Biochemist: The target is a PRD domain-containing protein from Anaerobranca: MWLQEMEEKFLPLVSTKDKEQKDYLISLLKKVDESLAAKGFKGLTFFHSVTLYNHLANLCTRGILEELDEGVFGDLSKKYPQAYEIAESILSLMEEKFPGVNQKGERQHLTILLSDLTKVKN

Our starting minibinder is: SKAEVLLEIAQNMLGDAKDIYEVYEAKKADSDSGVTEEEAEQAKRIIDNMVDAADKAIKEMLKHQ

Predicted structure:
């Protein structure tokens, strides 16, 4: 449901890629949705889906950001452990097509994008 | 340099926030779709988190001036 609405109405508003890259990213989002369900989370919502699609499409175009020290954002793997794990799995899946993409900077960015799914309880 | 990397990170995070805001406005204005209160709150949280992260990167960048 979220995928069809996103694809039909709103993907033209975000980064547009050739058919091969679009099919790749849509397949990746389906795998992410399955991973969320397996971990006991709700599936991707509309805004998570469009946010991930747009970000990952831009990542595929811009290339990989340099690694940063953890001091800027703190230890995100402790603050958002579930979001960090999901971010790691996304980038690990992408590494087949984009070698070296699973770097700390990219993990940090995705973790923050997904942080409302898996906030650390105090 | 570290400052240039931090600036690039901030720009990317603000870019994500801007892109999501544009989709949010378009969905809200779409008479067939619209935006529920829960969806609006989620979009705001995603945007707020990206803006907050960009602010942290900029503050760290300024330490390297």
């Amino acid at each position: 449901m979220w995928l069809q609405e996103m694809e039909e109405k709103f993907l033209p508003l975000v980064s547009t890629k050739d058919k091969e890259q679009k099919d790749y990213l849509i397949s990746l989002l389906k795998k992410v949705d399955e991973s969320l369900a397996a971990k006991g989370f709700k599936g991707l919502t509309f805004f998570h889906s469009v946010t991930l699609y747009n970000h990952l499409a831009n990542l595929c175009t811009r290339g990989i950001l340099e690694e940063l020290d953890e001091g800027v954002f703190g230890d995100l793997s402790k603050k958002y452990p579930q979001a960090y794990e999901i971010a790691e799995s996304i980038l690990s899946l992408m590494e087949e097509k984009f070698p070296g993409v699973n770097q700390k900077g990219e993990r940090q960015h995705l973790t923050i994008l997904l942080s409302d799914l898996t906030k650390v309880k105090n | 340099s570290k400052a240039e990397v931090l600036l690039e990170i901030a720009q990317n995070m603000l870019g994500d926030a801007k892109d999501i805001y544009e989709v949010y406005e378009a969905k809200k204005a779409d008479s067939d779709s619209g935006v529920t209160e829960e969806e609006a709150e989620q979009a705001k949280r995603i945007i707020d988190n990206m803006v907050d992260a960009a602010d942290k990167a900029i503050k760290e960048m300024l330490k390297h001036q």

How does it sit?

Structural biologist: Two helices lie across the target. Binder L6 meets target L68 and V72, while binder M13, D16 and M50 gather around target H109. Farther along, binder Y24, K27, E39, A43 and I46 surround target F47. These structures, and every outcome, are computed predictions rather than laboratory measurements.

Biochemist: With that as the reference, what do the binder substitutions K27→F/R45→E/A53→V/E60→Q do?

Structural biologist: The design scores far below it, with no reliable placement. K27 and R45 formed salt bridges with target E5 and D116. Phenylalanine cannot do that, and glutamate may repel D116.

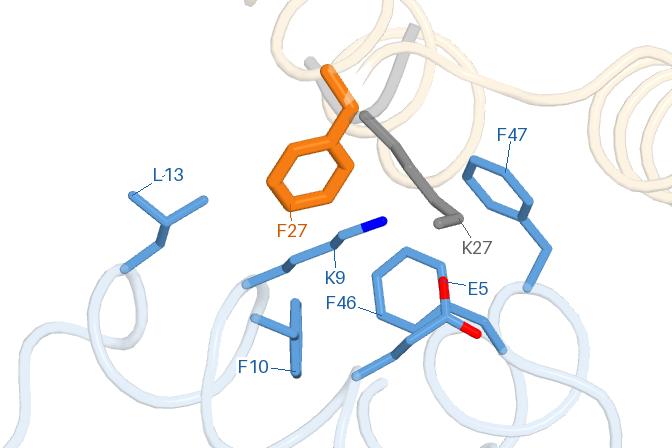
K27→F near target E5, F10, F46 and F47, with the old side chain gray, the new one orange and target residues blue. These views use one predicted model apiece and draw its polar contacts as dashes; a bond that most other predictions lack is treated as absent in the text.

Biochemist: And E39→W/A53→M?

Structural biologist: Predicted affinity is much lower, and the pose is uncertain. E39 lay against target F47, and A53 against target F73 and I112; larger side chains may crowd those sites.

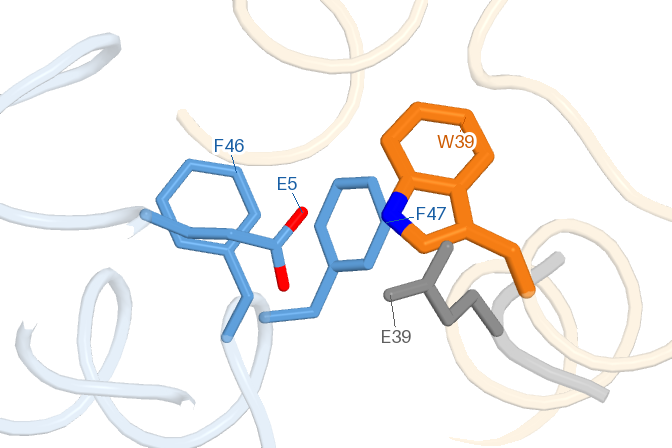
E39→W beside target E5, F46 and F47.

Biochemist: What about D16→E/Q42→Y/N49→Y/K56→M?

Structural biologist: It underperforms badly in silico. The binder shifts, bringing Y42 to target F47, Y49 to target H109 and M56 to target V72. Hydrogen bonds from position 16 to target H109, and from 42 to target T45 and H48, disappear. The new contacts apparently fail to compensate.

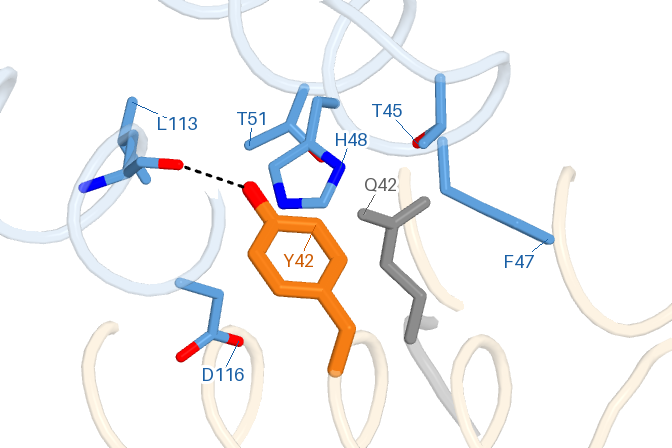
Q42→Y among target T45, F47, H48, L113 and D116.

Biochemist: How does N12→F/R45→K/M50→D/K56→Q fare?

Structural biologist: It is expected to hurt greatly, and no convincing arrangement emerges. M50 nestled among target H109, I112 and L113, where burying aspartate's charge is probably costly, though the other substitutions could contribute.

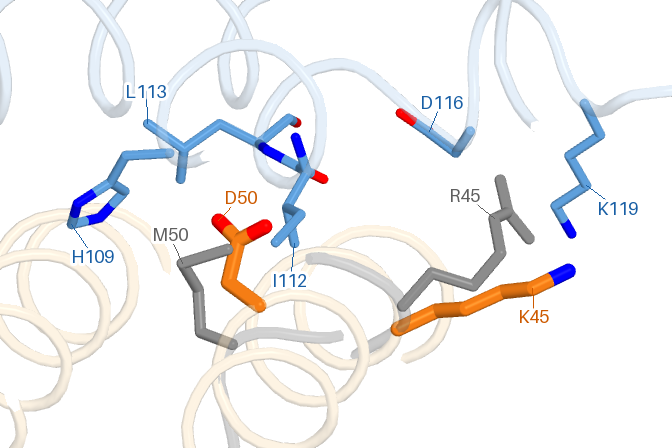
M50→D/R45→K laid onto the earlier design's pose, near target H109, I112, L113 and D116.

Biochemist: And L6→V/D30→E/K56→L?

Structural biologist: That scores below the reference. The shorter V6 loses target V72. E30 keeps the salt bridge to target K9 but approaches the like-charged target E5, and binder S33 loses its hydrogen bonds to both. These costs may outweigh L56 removing a positive charge near target K79.

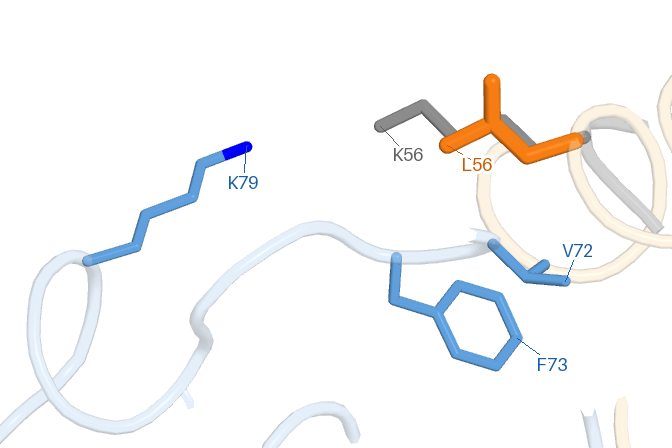
K56→L beside target V72, F73 and K79.

Biochemist: What happens with D19→E/E39→N/N49→Y?

Structural biologist: Predicted affinity is far lower. The original residues contacted target N54, F47 and S115, respectively. Without a trustworthy new pose, the contacts cannot identify the cause.

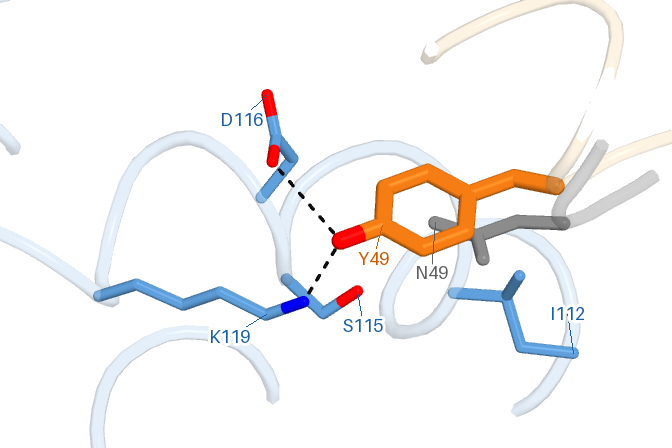
N49→Y near target I112, S115 and D116.

Biochemist: And R45→K/M50→L?

Structural biologist: It scores about level, so the reference stays. K45 touches target D116 without the salt bridge, L50 keeps only target L113, and binder K2 gains a salt bridge to target E70. Position 50 seems to tolerate another hydrophobic residue.

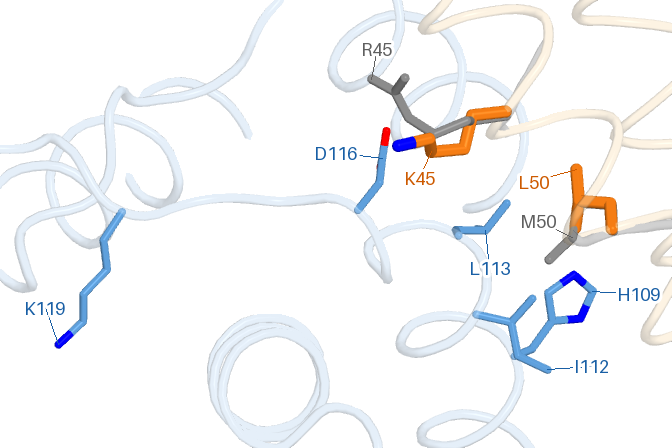
M50→L/R45→K with target H109, I112, L113 and D116.

Biochemist: What about E8→D/A26→N/K27→Q/A43→N?

Structural biologist: This design underperforms in silico. Q27 loses the salt bridge to target E5 and only grazes target F46 and F47, while binder V23 loses target F10 and F46. D8 hardly reaches target L65. Lysine may suit position 27 by laying its carbon chain against the rings and offering its charge beyond them.

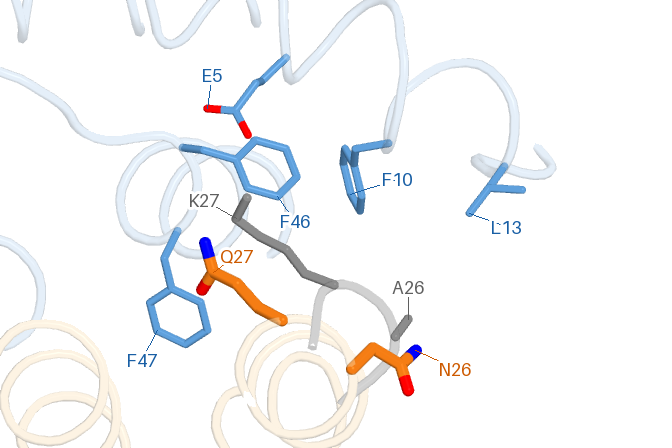
K27→Q/A26→N near target E5, F10, L13, F46 and F47.

Biochemist: And I20→P/E38→W/E39→A/A53→S?

Structural biologist: It scores far below the reference and cannot be placed reliably. I20 rested against target V50 and T51. Proline lacks the backbone hydrogen-bond donor a helix needs and may distort this stretch, though its effect is not isolated.

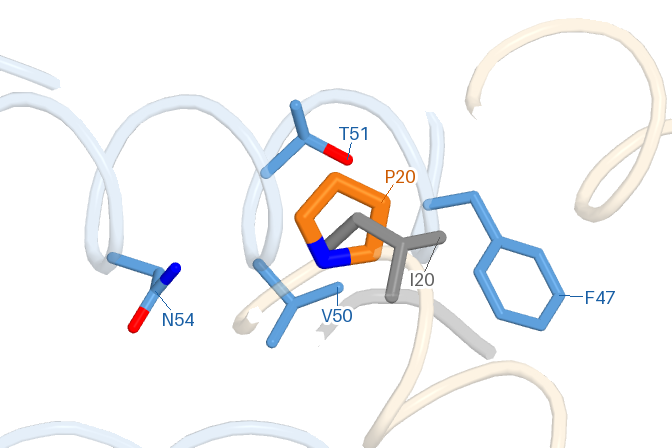
I20→P laid onto the earlier design's pose, beside target F47, V50, T51 and N54.

Biochemist: How about S33→A/R45→K/A57→V?

Structural biologist: Predicted affinity is essentially unchanged, and the start remains the reference. A33 trades hydrogen bonds for contact with target F10, K45 loses the salt bridge, and V57 settles against target F73. Gains and losses seem to cancel.

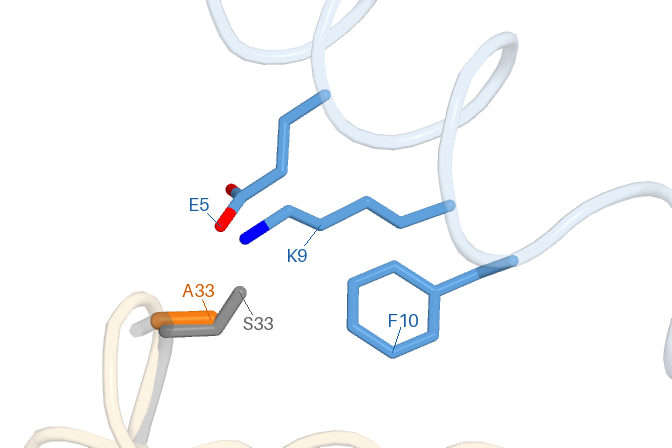
S33→A near target E5, K9 and F10.

Biochemist: And L6→Y/M13→F/K56→I?

Structural biologist: That outperforms the start in silico and becomes the reference. Y6 keeps target V72 but loses L68. F13 lies against target H109 and I112, plausibly a good surface for a flat ring. I56 touches target V72 and F73 without bringing a positive charge near target K79. Any of the three could contribute.

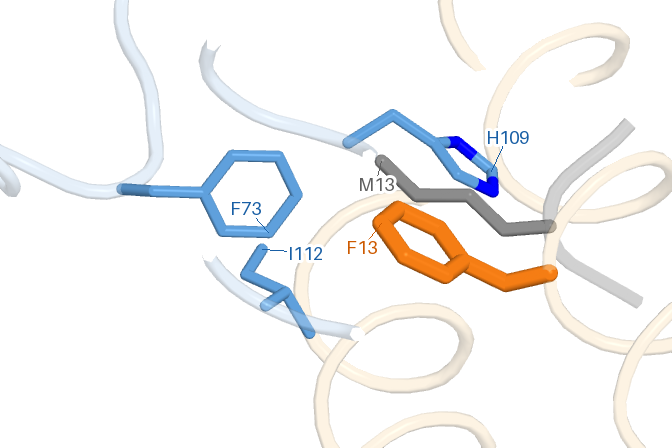
M13→F among target F73, H109 and I112.

Biochemist: From there, what does F13→V/Q42→R/I56→T do?

Structural biologist: It is expected to hurt substantially. V13 no longer reaches target I112, and R42 exchanges hydrogen bonds to target T45 and H48 for a salt bridge to target D116. T56 keeps the same neighbors but is more polar. Poorer hydrophobic coverage is one possible explanation.

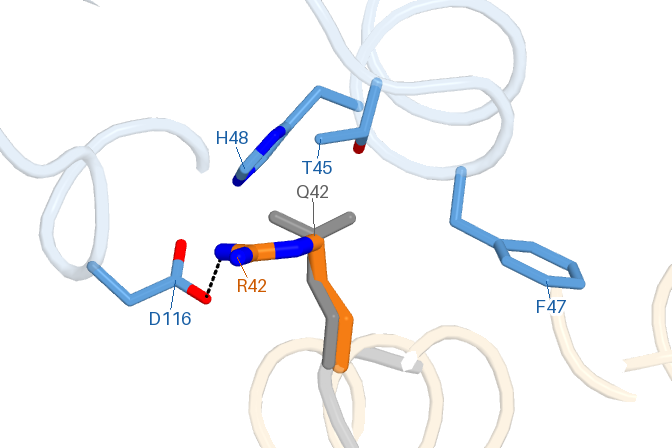
Q42→R near target T45, H48 and D116.

Biochemist: And K2→R/V5→M/F13→N/E39→Y?

Structural biologist: Predicted affinity is much lower, with no dependable pose. K2 and V5 made little contact in the reference, so the likelier causes are a polar residue replacing the ring beside target I112, or extra bulk beside target F47.

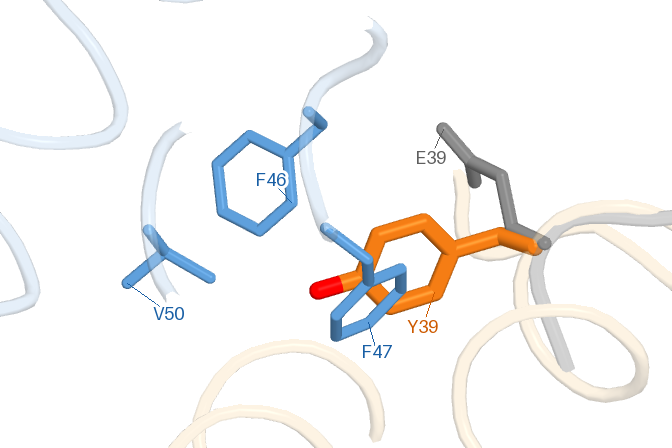
E39→Y laid onto the earlier design's pose, near target F46, F47 and V50.

Biochemist: What about Y6→L/E22→K/I56→A?

Structural biologist: It roughly ties the reference and is not carried forward. L6 only brushes target V72 and A56 loses it, while K22 hydrogen-bonds to the backbone of target L13. Binder K27 also loses its salt bridge. Either those losses matter little or K22 offsets them.

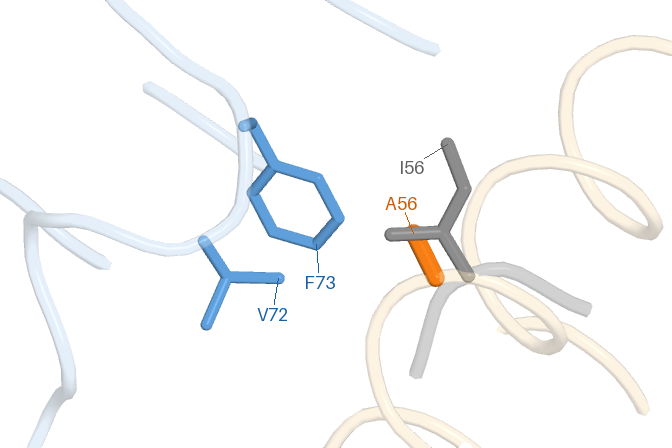
I56→A beside target V72 and F73.

Biochemist: And D19→N/Q42→D?

Structural biologist: Predicted affinity is higher, making this the reference. N19 still touches target N54, and D42 target T45 and H48, but both lose their hydrogen bonds. Binder I20 gains target F47, yet the contacts do not readily explain the improvement.

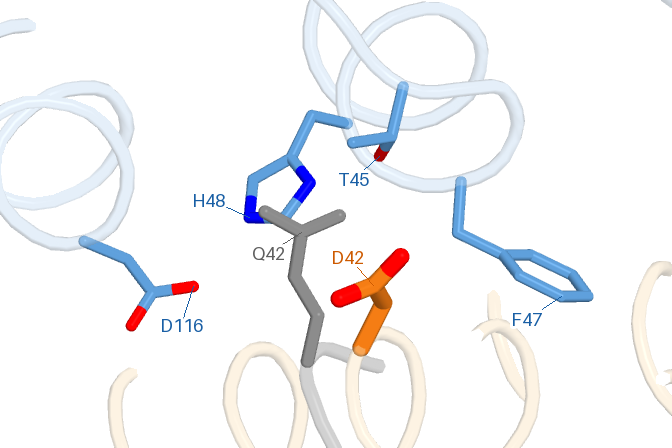
Q42→D near target T45, F47 and H48.

Biochemist: How does Y6→W/I20→V/E22→K/R45→Q fare?

Structural biologist: It scores above the reference and replaces it. W6 spans target L68, V72 and F73, where tyrosine met only V72. V20 retains just target T51, and K22 skims target L13. Q45 gives up the salt bridge to target D116, which now hydrogen-bonds to binder N49. Tryptophan's broad ring may help, but all four substitutions arrive together.

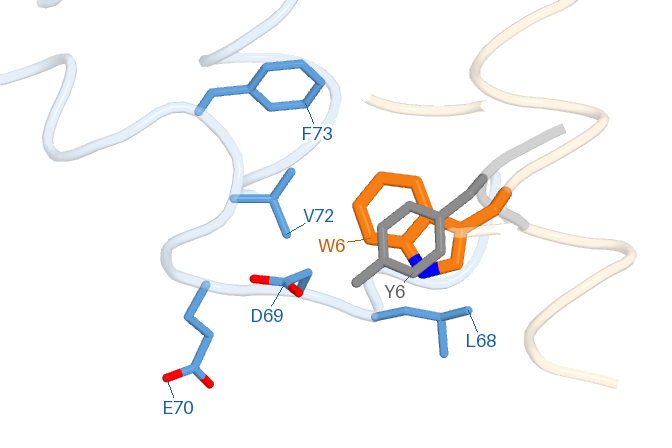
Y6→W beside target L68, V72 and F73.

Biochemist: Which design is best overall?

Structural biologist: That one, which scores far above the start and carries L6→W/M13→F/D19→N/I20→V/E22→K/Q42→D/R45→Q/K56→I: SKAEVWLEIAQNFLGDAKNVYKVYEAKKADSDSGVTEEEAEDAKQIIDNMVDAADIAIKEMLKHQ

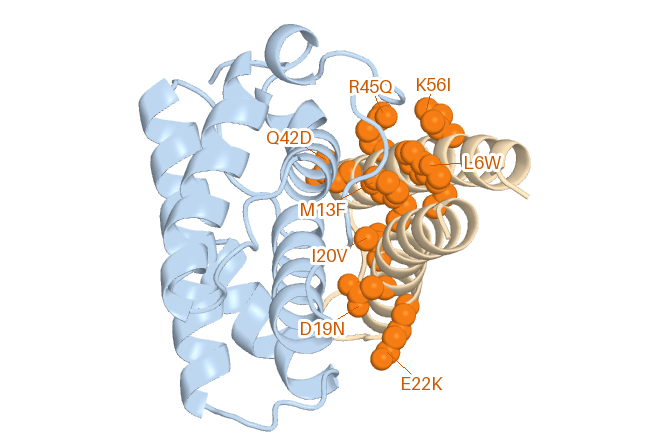
The final complex, with the target pale blue, the binder pale orange and side chains that differ from the start as orange spheres.

Biochemist: So what does this target want from a binder?

Structural biologist: The predictions favor hydrophobic coverage of target L68, V72, F73, I112 and L113, best supplied here by aromatic residues at binder positions 6 and 13, methionine at 50 and isoleucine at 56. The best design also keeps binder D16 hydrogen-bonded to target H55 and H109, and binder V23, Y24, K27, A43 and I46 around target F47. Binder N19 and D42 are favored as a pair, while the salt bridge from 45 appears dispensable.

The predictions disfavor designs with valine or asparagine at binder position 13, proline at 20, aspartate at 50, replacements for K27, or added bulk at 39, 42, 49 or 53. Each of those came with other substitutions, so the individual warnings remain inferences.